The target is an acyl-CoA thioesterase from Myxococcota.

Target sequence: MGVVYYANYLRYFEGARAAYWRGLGRSYQDLVAWGVALPVVEAHCHYRRSAYYEDLLGIDVWVSELRGASLRFSYRVVRGDELIADGTTRHAVVGPDGRPRALPPQLRDAIPPVHRP

Starting binder: MSQIEEVIEKVKKRFGFEKVEILSIDENGKVVTFKYKKKDGKESEATMRRYKLSDKLIAYEVVFEDDPDLDVWYLYDIKKGKFDDEPIFEMEEQ

A model of the two together, with the target as the first chain:
């Protein structure tokens, strides 16, 4: 019974973030080149249904909050039309010294506007 | 004085607030909402979030409801057991 261990959802979120940046024509290598990193400082996951190791899961990801030196991603994990899990990760924007700094304009300008519904 | 109380006092002093009142403390002290009164008598709210950025550094991010462009960070040096003397504002042009 290959039930997905709950910590694996955090790995799924990480992959989704990489895909998010690629969809904007960017990558984590661009962040390094601009001298910033986005460590996860908070993560939440709500497990709605069991998923199995062999399941084909899709993940929706978007920026749900954007501030001067932090941002939040939101996620929905689906199997077909079925919602399996949802969650968020919050990231600090830090420089090479590990201290907060503003998100580079090149990345900030690429992120779609965060709107209330 | 707790780290939370110390940050609130630093905010009050830096911005010249007349009064600051904690409204809520959530998530075991990770999220604090407080109300402040400015010298002109106007009141607003701020949210403080605690992050552990590394084994060496805890950060408190303070965001103000009536000034959303202001994102102020107070940094606590774990080894020294005290806050840095100066907070960090946005590092790039606004």

All structures and binding effects described here are computed, and however plausible they seem, none has been measured.

## Design 1: p.Val63Phe

Each design is built on and compared with the reference, the best binder so far, which for now is the starting sequence. Val63, on the binder's fourth strand, packs against the target's Arg67. With phenylalanine in its place, the modelled interface improves greatly, and this becomes the reference.

Phe63 also lies against Arg67. Elsewhere, binder Glu90 gains contact with target Gly68 and Ala102, and binder Glu27 is no longer close to the like-charged target Glu42. The gain may owe as much to this resettling as to the ring itself.

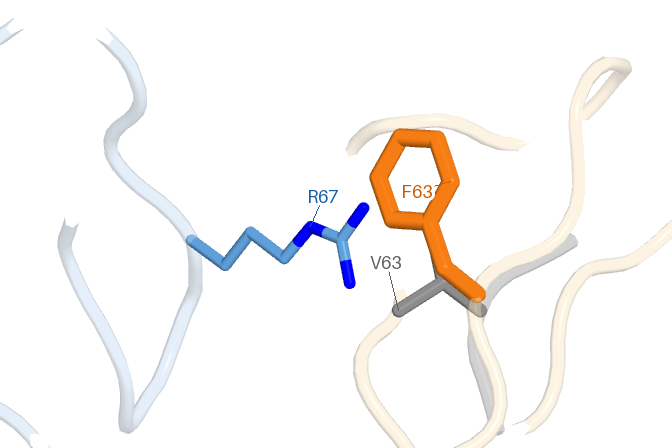
p.Val63Phe beside target Arg67, with the old side chain in gray, the new one in orange and target residues in blue. Here and below, any dashes link polar atoms that lie close in one sampled model; the text goes by what most predictions agree on, which may be fewer bonds.

## Design 2: p.Glu61Lys

On the same strand, Glu61 forms a salt bridge with target Arg67 and a hydrogen bond with target Ser70. Lysine here is predicted to be strongly deleterious, so the reference stands.

The binder no longer has a reliable placement, which leaves no new contacts to interpret. A positive charge facing Arg67 probably turns attraction into repulsion.

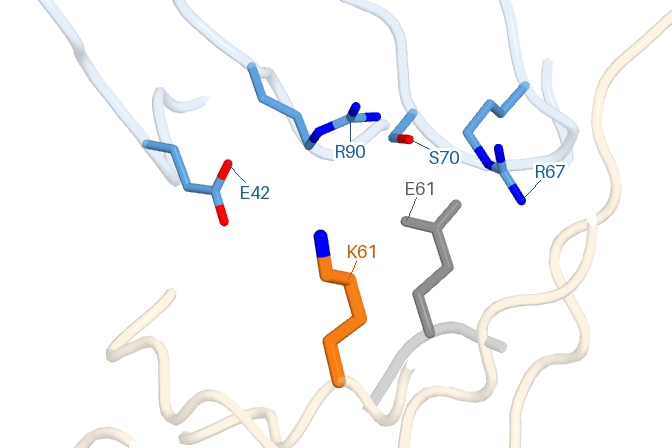
p.Glu61Lys with target Glu42, Arg67, Ser70 and Arg90.

## Design 3: p.Met91Phe

Met91, in a loop near the binder's C-terminus, only grazes target Gly68 in the reference. Changing it to phenylalanine is predicted to boost binding, and the change is carried forward.

Phe91 rests on two target loops, one at Gly68 and Ala69, the other at Arg101 and Ala102. Binder Trp73 also reaches target Ala92, although binder Leu53 and Glu90 lose some packing. A broad, rigid ring likely covers these mostly small residues better than a flexible methionine does.

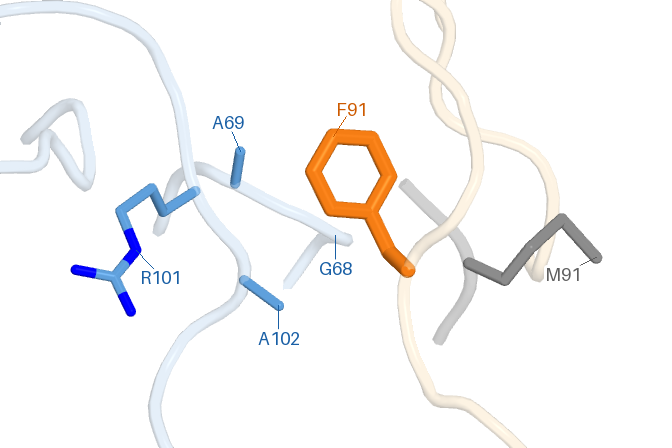
p.Met91Phe with target Gly68, Ala69, Arg101 and Ala102.

## Design 4: p.Val31Pro

Val31 sits on the binder's second strand, in marginal contact with target Glu42. The predicted effect of proline is negative, and valine stays.

Pro31 makes no lasting contact with the target, but so small a loss hardly explains the result. Proline lacks a backbone amide hydrogen and fits poorly in most strands, so it may disturb the sheet that presents the binding residues.

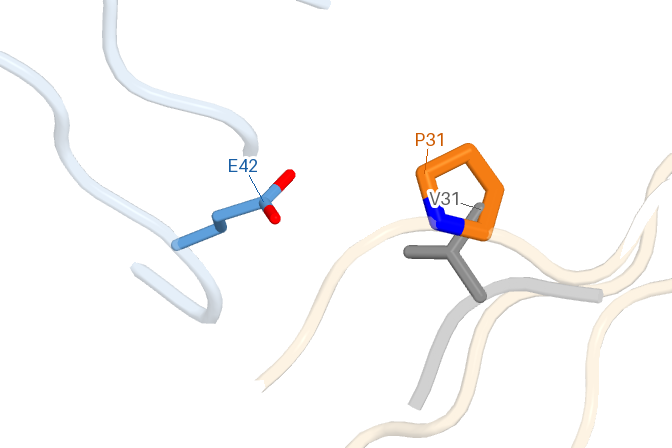
p.Val31Pro near target Glu42.

## Design 5: p.Glu61Arg

Arginine now replaces Glu61, the partner of target Arg67 and Ser70. The change is expected to reduce affinity sharply and is dropped.

As with lysine, no dependable binding arrangement emerges. Arginine is a versatile hydrogen-bond donor, yet it fares no better, which points to the shared positive charge as the problem.

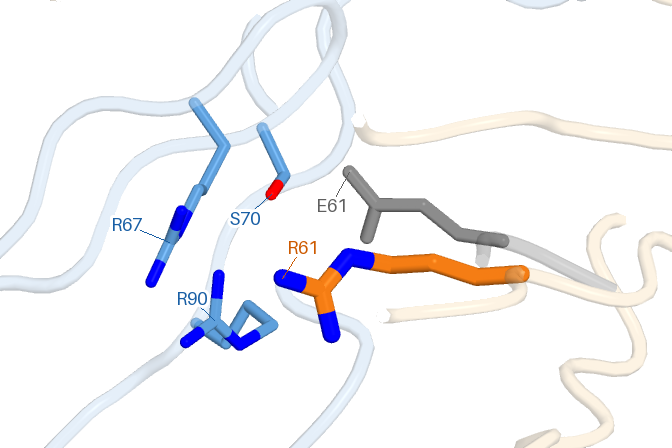
p.Glu61Arg with target Arg67, Ser70 and Arg90.

## Design 6: p.Glu92Val

Glu92, in the binder's C-terminal loop, brushes target Ala102 and Arg108. Valine is predicted to be neutral, leaving the reference as it is.

Val92 packs on target Leu66, Arg67 and Gly68, and binder Tyr51, Leu53 and Glu90 pick up contacts too. However, neighbouring Phe91 comes away from target Gly68, Ala69 and Ala102. The loop appears to trade one set of contacts for another, so new packing need not mean a net gain.

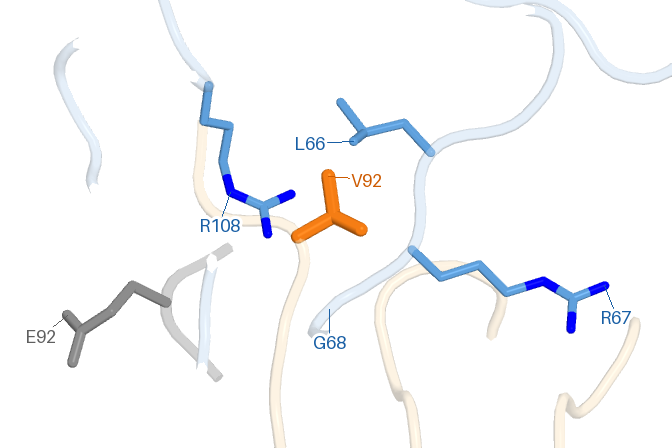
p.Glu92Val with target Leu66, Arg67, Gly68 and Arg108, the old binder laid onto the new pose.

## Design 7: p.Phe91Ser

Serine takes the place of Phe91, whose ring covers target Gly68, Ala69, Arg101 and Ala102. The modelled interface deteriorates, and phenylalanine is retained.

Ser91 just skims Gly68 and Ala102, and binder Trp73 loses target Ala92. Binder Leu53 and Glu90 recover the packing they had with Met91, apparently without making up the difference. Serine is probably too small and polar to cover this surface.

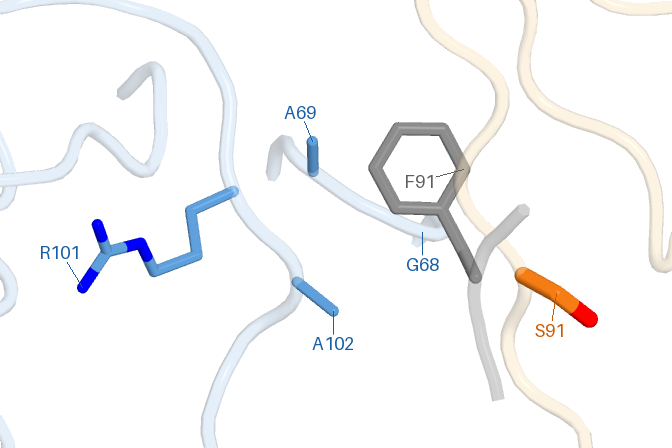
p.Phe91Ser with target Gly68, Ala69, Arg101 and Ala102.

## Design 8: p.Phe91Val

The same ring, spanning the target's Gly68 and Arg101 loops, is exchanged for valine. This is predicted to diminish binding, so the reference is unchanged.

Val91 has no persistent target contact, though binder Leu53 and Glu90 again regain some packing. Hydrophobicity alone seems insufficient. Taken together, methionine, serine and valine suggest that this position rewards a large, flat side chain.

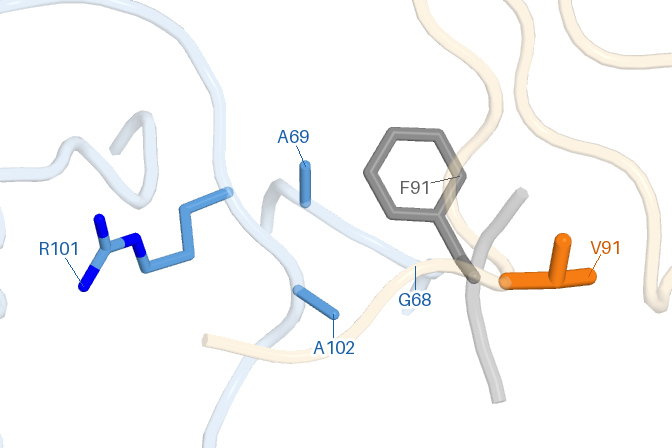
p.Phe91Val with target Gly68, Ala69, Arg101 and Ala102.

## Design 9: p.Trp73Met

Trp73, on the binder's fifth strand, lies against target Ala69, Ala92 and Pro100. With methionine, the predicted effect is strongly negative, and the change is discarded.

Met73 keeps only Pro100, and the binder shifts on the target. Binder Leu53 gains contact with Pro100, but Tyr51 leaves target Arg90 and Glu61 loses its salt bridge to target Arg67. The large indole ring likely sets the binder's position between the target loops, so replacing it disrupts other contacts as well.

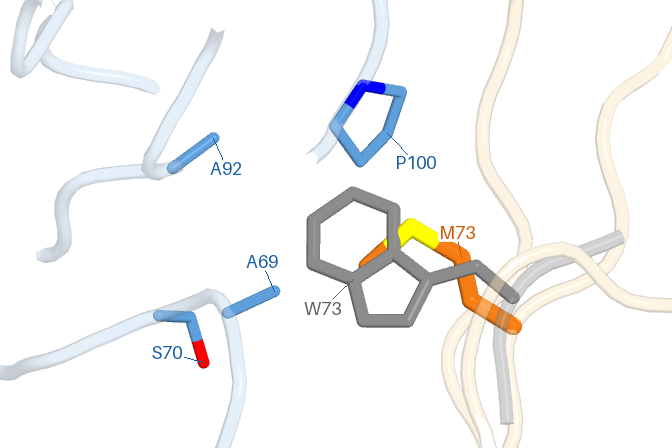
p.Trp73Met with target Ala69, Ser70, Ala92 and Pro100.

## Design 10: p.Pro87Leu

Pro87, on the binder's sixth strand, has no consistent contact with the target. Leucine is expected to enhance affinity, and this design becomes the reference, keeping Phe63 and Phe91.

Leu87 reaches target Pro100, as does binder Leu53. Binder Asp85 gains a salt bridge to target Arg99 and Tyr51 packs on target Glu42, while Phe91 gives up target Ala69 and Ala102. Leucine plausibly adds nonpolar cover around Pro100, and removing proline may also let the strand settle more favorably.

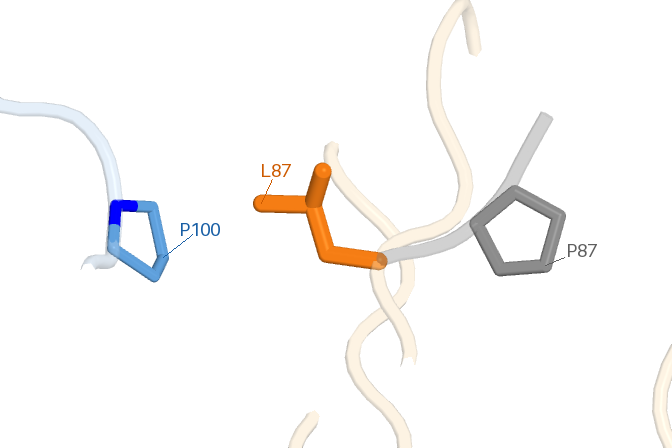
p.Pro87Leu beside target Pro100.

## Design 11: p.Arg14Lys

Arg14 lies in the binder's first helix and has no regular target partner. Lysine is predicted to leave binding essentially unchanged and is not adopted.

Lys14 likewise stays clear of the target. Binder Phe91 loses a contact with target Arg67, at no evident cost. Keeping the same charge away from the interface probably changes little that the target encounters.

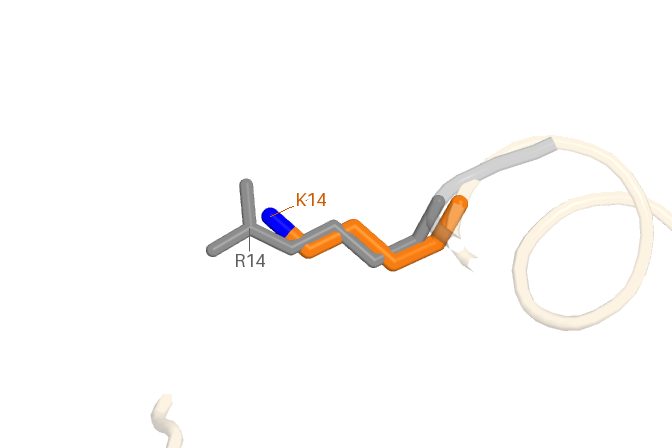
p.Arg14Lys, with no target residue close enough to be drawn.

## Design 12: p.Asp84Glu

Asp84, on the binder's sixth strand, makes a salt bridge with target Arg99. Lengthening it to glutamate has a neutral predicted effect, and the reference keeps aspartate.

Glu84 does not hold the bridge or any other stable target contact. This ion pair therefore seems dispensable, perhaps because binder Asp85 also pairs with Arg99.

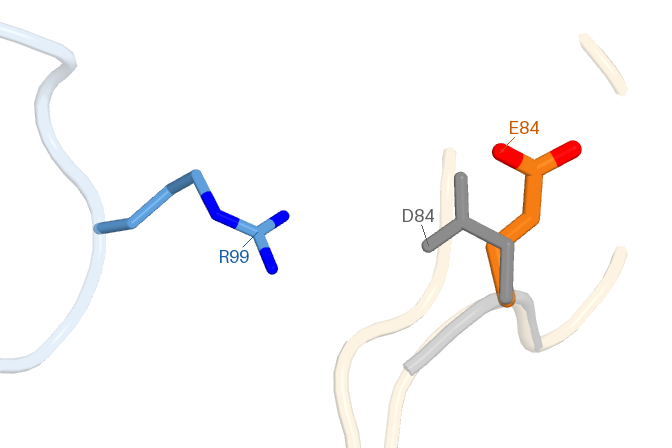
p.Asp84Glu near target Arg99.

## Design 13: p.Lys13Glu

Lys13 is another residue of the binder's first helix without a lasting target contact. When it becomes glutamate, the modelled interface neither improves nor deteriorates, so lysine remains.

Glu13 does not engage the target either. Charge reversal is presumably tolerated here because, unlike position 61, this site faces no target charge at close range.

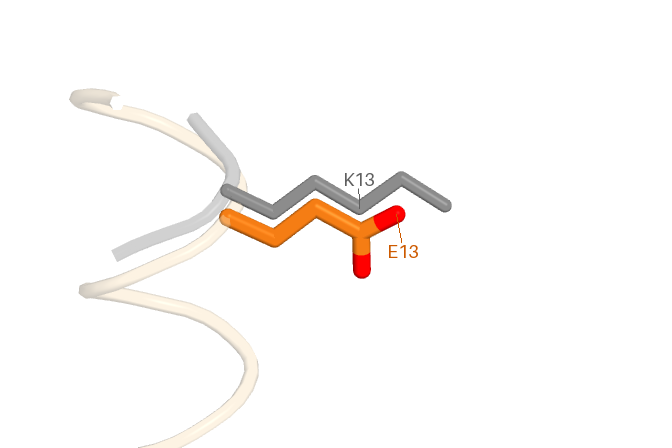
p.Lys13Glu, with no target residue near enough to be drawn.

## Design 14: p.Trp73Phe

In the current reference, Trp73 packs on target Ala69 and Pro100. Phenylalanine is predicted to be deleterious, and tryptophan is kept.

Phe73 touches both residues and binder Leu75 gains target Arg99, but Tyr51 loses its packing on target Glu42 and Arg90. Tyr51 also lost Arg90 with Met73. A smaller ring can evidently keep the local contacts, while the full indole seems necessary to seat the rest of the sheet.

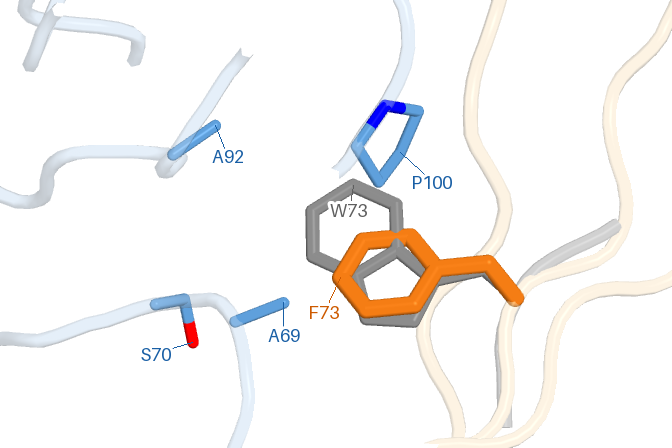
p.Trp73Phe with target Ala69, Ser70, Ala92 and Pro100.

## Design 15: p.Gln3Leu

Gln3, near the start of the binder's first helix, makes no sustained contact with the target. No appreciable change in affinity is expected from leucine, and the reference holds.

Leu3 also finds no partner, and the only new contact is between binder Leu75 and target Arg99. A hydrophobic side chain probably offers little where there is no target surface to bury it against.

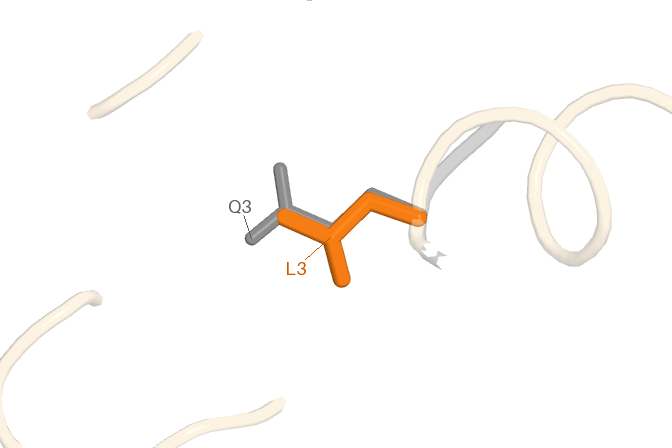
p.Gln3Leu, with no target residue within drawing range.

## Design 16: p.Glu61Lys

Lysine is tried at position 61 again, now with Phe91 and Leu87 present. Glu61 still pairs with target Arg67 and hydrogen-bonds to target Ser70. The change is predicted to diminish binding severely and is set aside.

The binder adopts a different pose, with Lys61 near another positive target residue, Arg99. The intervening changes do not rescue it, which supports the inference that the original site repels a positive side chain.

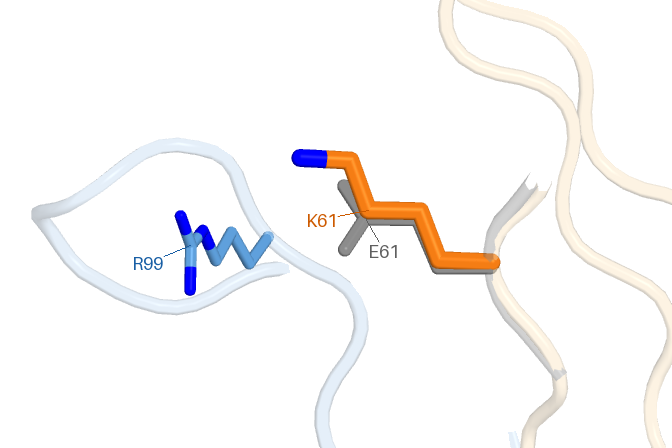
p.Glu61Lys with target Arg99, the old binder laid onto the new pose.

## Design 17: p.Phe63Asn

Phe63, which packs against target Arg67, is replaced by the smaller, polar asparagine. The change is predicted to be neutral, so phenylalanine stays.

Asn63 still packs on Arg67. Binder Leu75 gains target Arg99, Tyr51 loses target Glu42, and Arg49 is no longer near the like-charged Arg67. Even Glu61's salt bridge to Arg67 disappears without a net penalty. An aromatic ring is thus not required at position 63 in this background, and the contacts do not explain why valine did so much worse earlier.

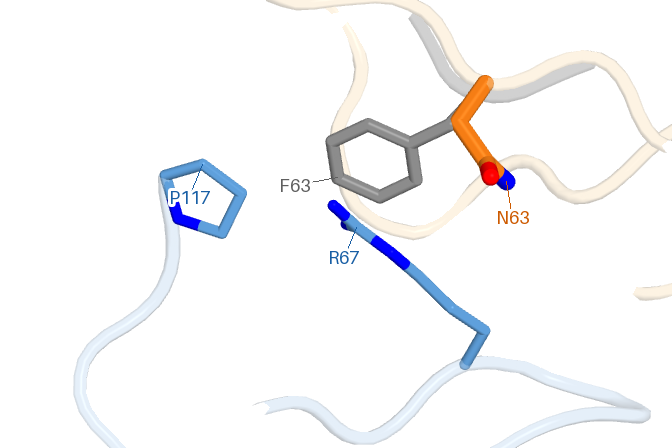
p.Phe63Asn with target Arg67 and Pro117.

## Design 18: p.Tyr51Glu

Tyr51, on the binder's third strand, packs on target Val41, Glu42 and Arg90. With glutamate, the modelled interface deteriorates drastically, and the change is not kept.

The binder takes up another pose, in which Glu51 forms a salt bridge with target Arg99. Glutamate probably cannot replace the ring's broad packing, and its charge may be repelled by Glu42 at the original site. A new salt bridge is little compensation when the surrounding arrangement is lost.

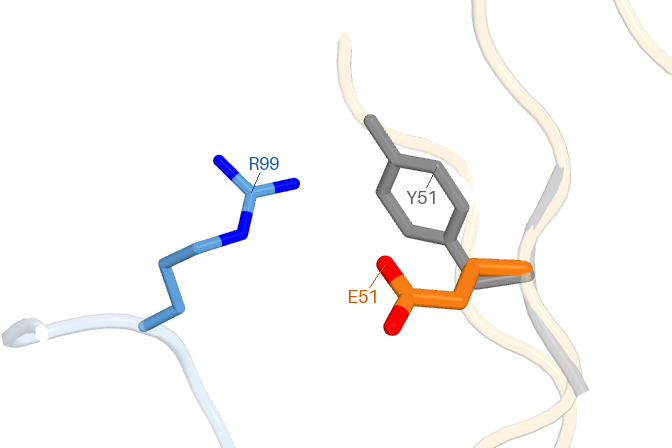
p.Tyr51Glu with target Arg99, the old binder laid onto the new pose.

## What the target wants

The best binder overall is design 10, p.Val63Phe/p.Pro87Leu/p.Met91Phe. Its interface is modelled with confidence, and it is predicted to bind far better than the starting sequence.

Final binder: MSQIEEVIEKVKKRFGFEKVEILSIDENGKVVTFKYKKKDGKESEATMRRYKLSDKLIAYEVFFEDDPDLDVWYLYDIKKGKFDDELIFEFEEQ

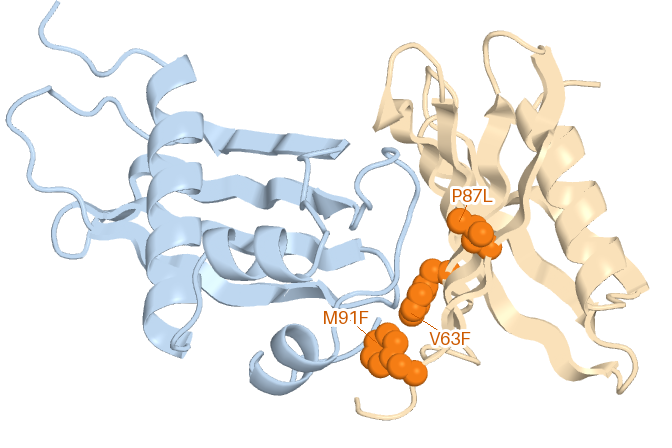
The whole final complex, with the target in pale blue, the binder in pale orange and the side chains that differ from the start as orange spheres.

The predictions favor a binder sheet that lays large side chains across the target's Arg67–Ala69 and Arg99–Ala102 loops and the adjacent strands. Tryptophan is preferred at binder position 73, against target Ala69 and Pro100, and Tyr51 is worth keeping over target Val41, Glu42 and Arg90. Leu87 joins binder Leu53 and Leu75 in a nonpolar group around Pro100. Position 91 favors phenylalanine, although its partners vary and are target Leu66, Arg67 and Arg108 in the final model. At position 63, phenylalanine far outperforms valine, but asparagine serves about as well in the later background.

Acidic binder residues complement the target's arginines, with Glu61 facing Arg67 and Asp84 and Asp85 facing Arg99. Individual bridges can be lost at little predicted cost, so avoiding the wrong charge seems to matter more than preserving each pair. Binder Arg49 pairs with target Glu42, Asp71 hydrogen-bonds to the backbone of target Gly68 and Ala69, and Phe89 touches both target loops, though none of these three was varied.

The changes tried in the binder's first helix make no predicted difference. Those the predictions advise against are a positive charge at position 61, smaller side chains at 73 or 91, glutamate at 51 and proline in the strand at 31.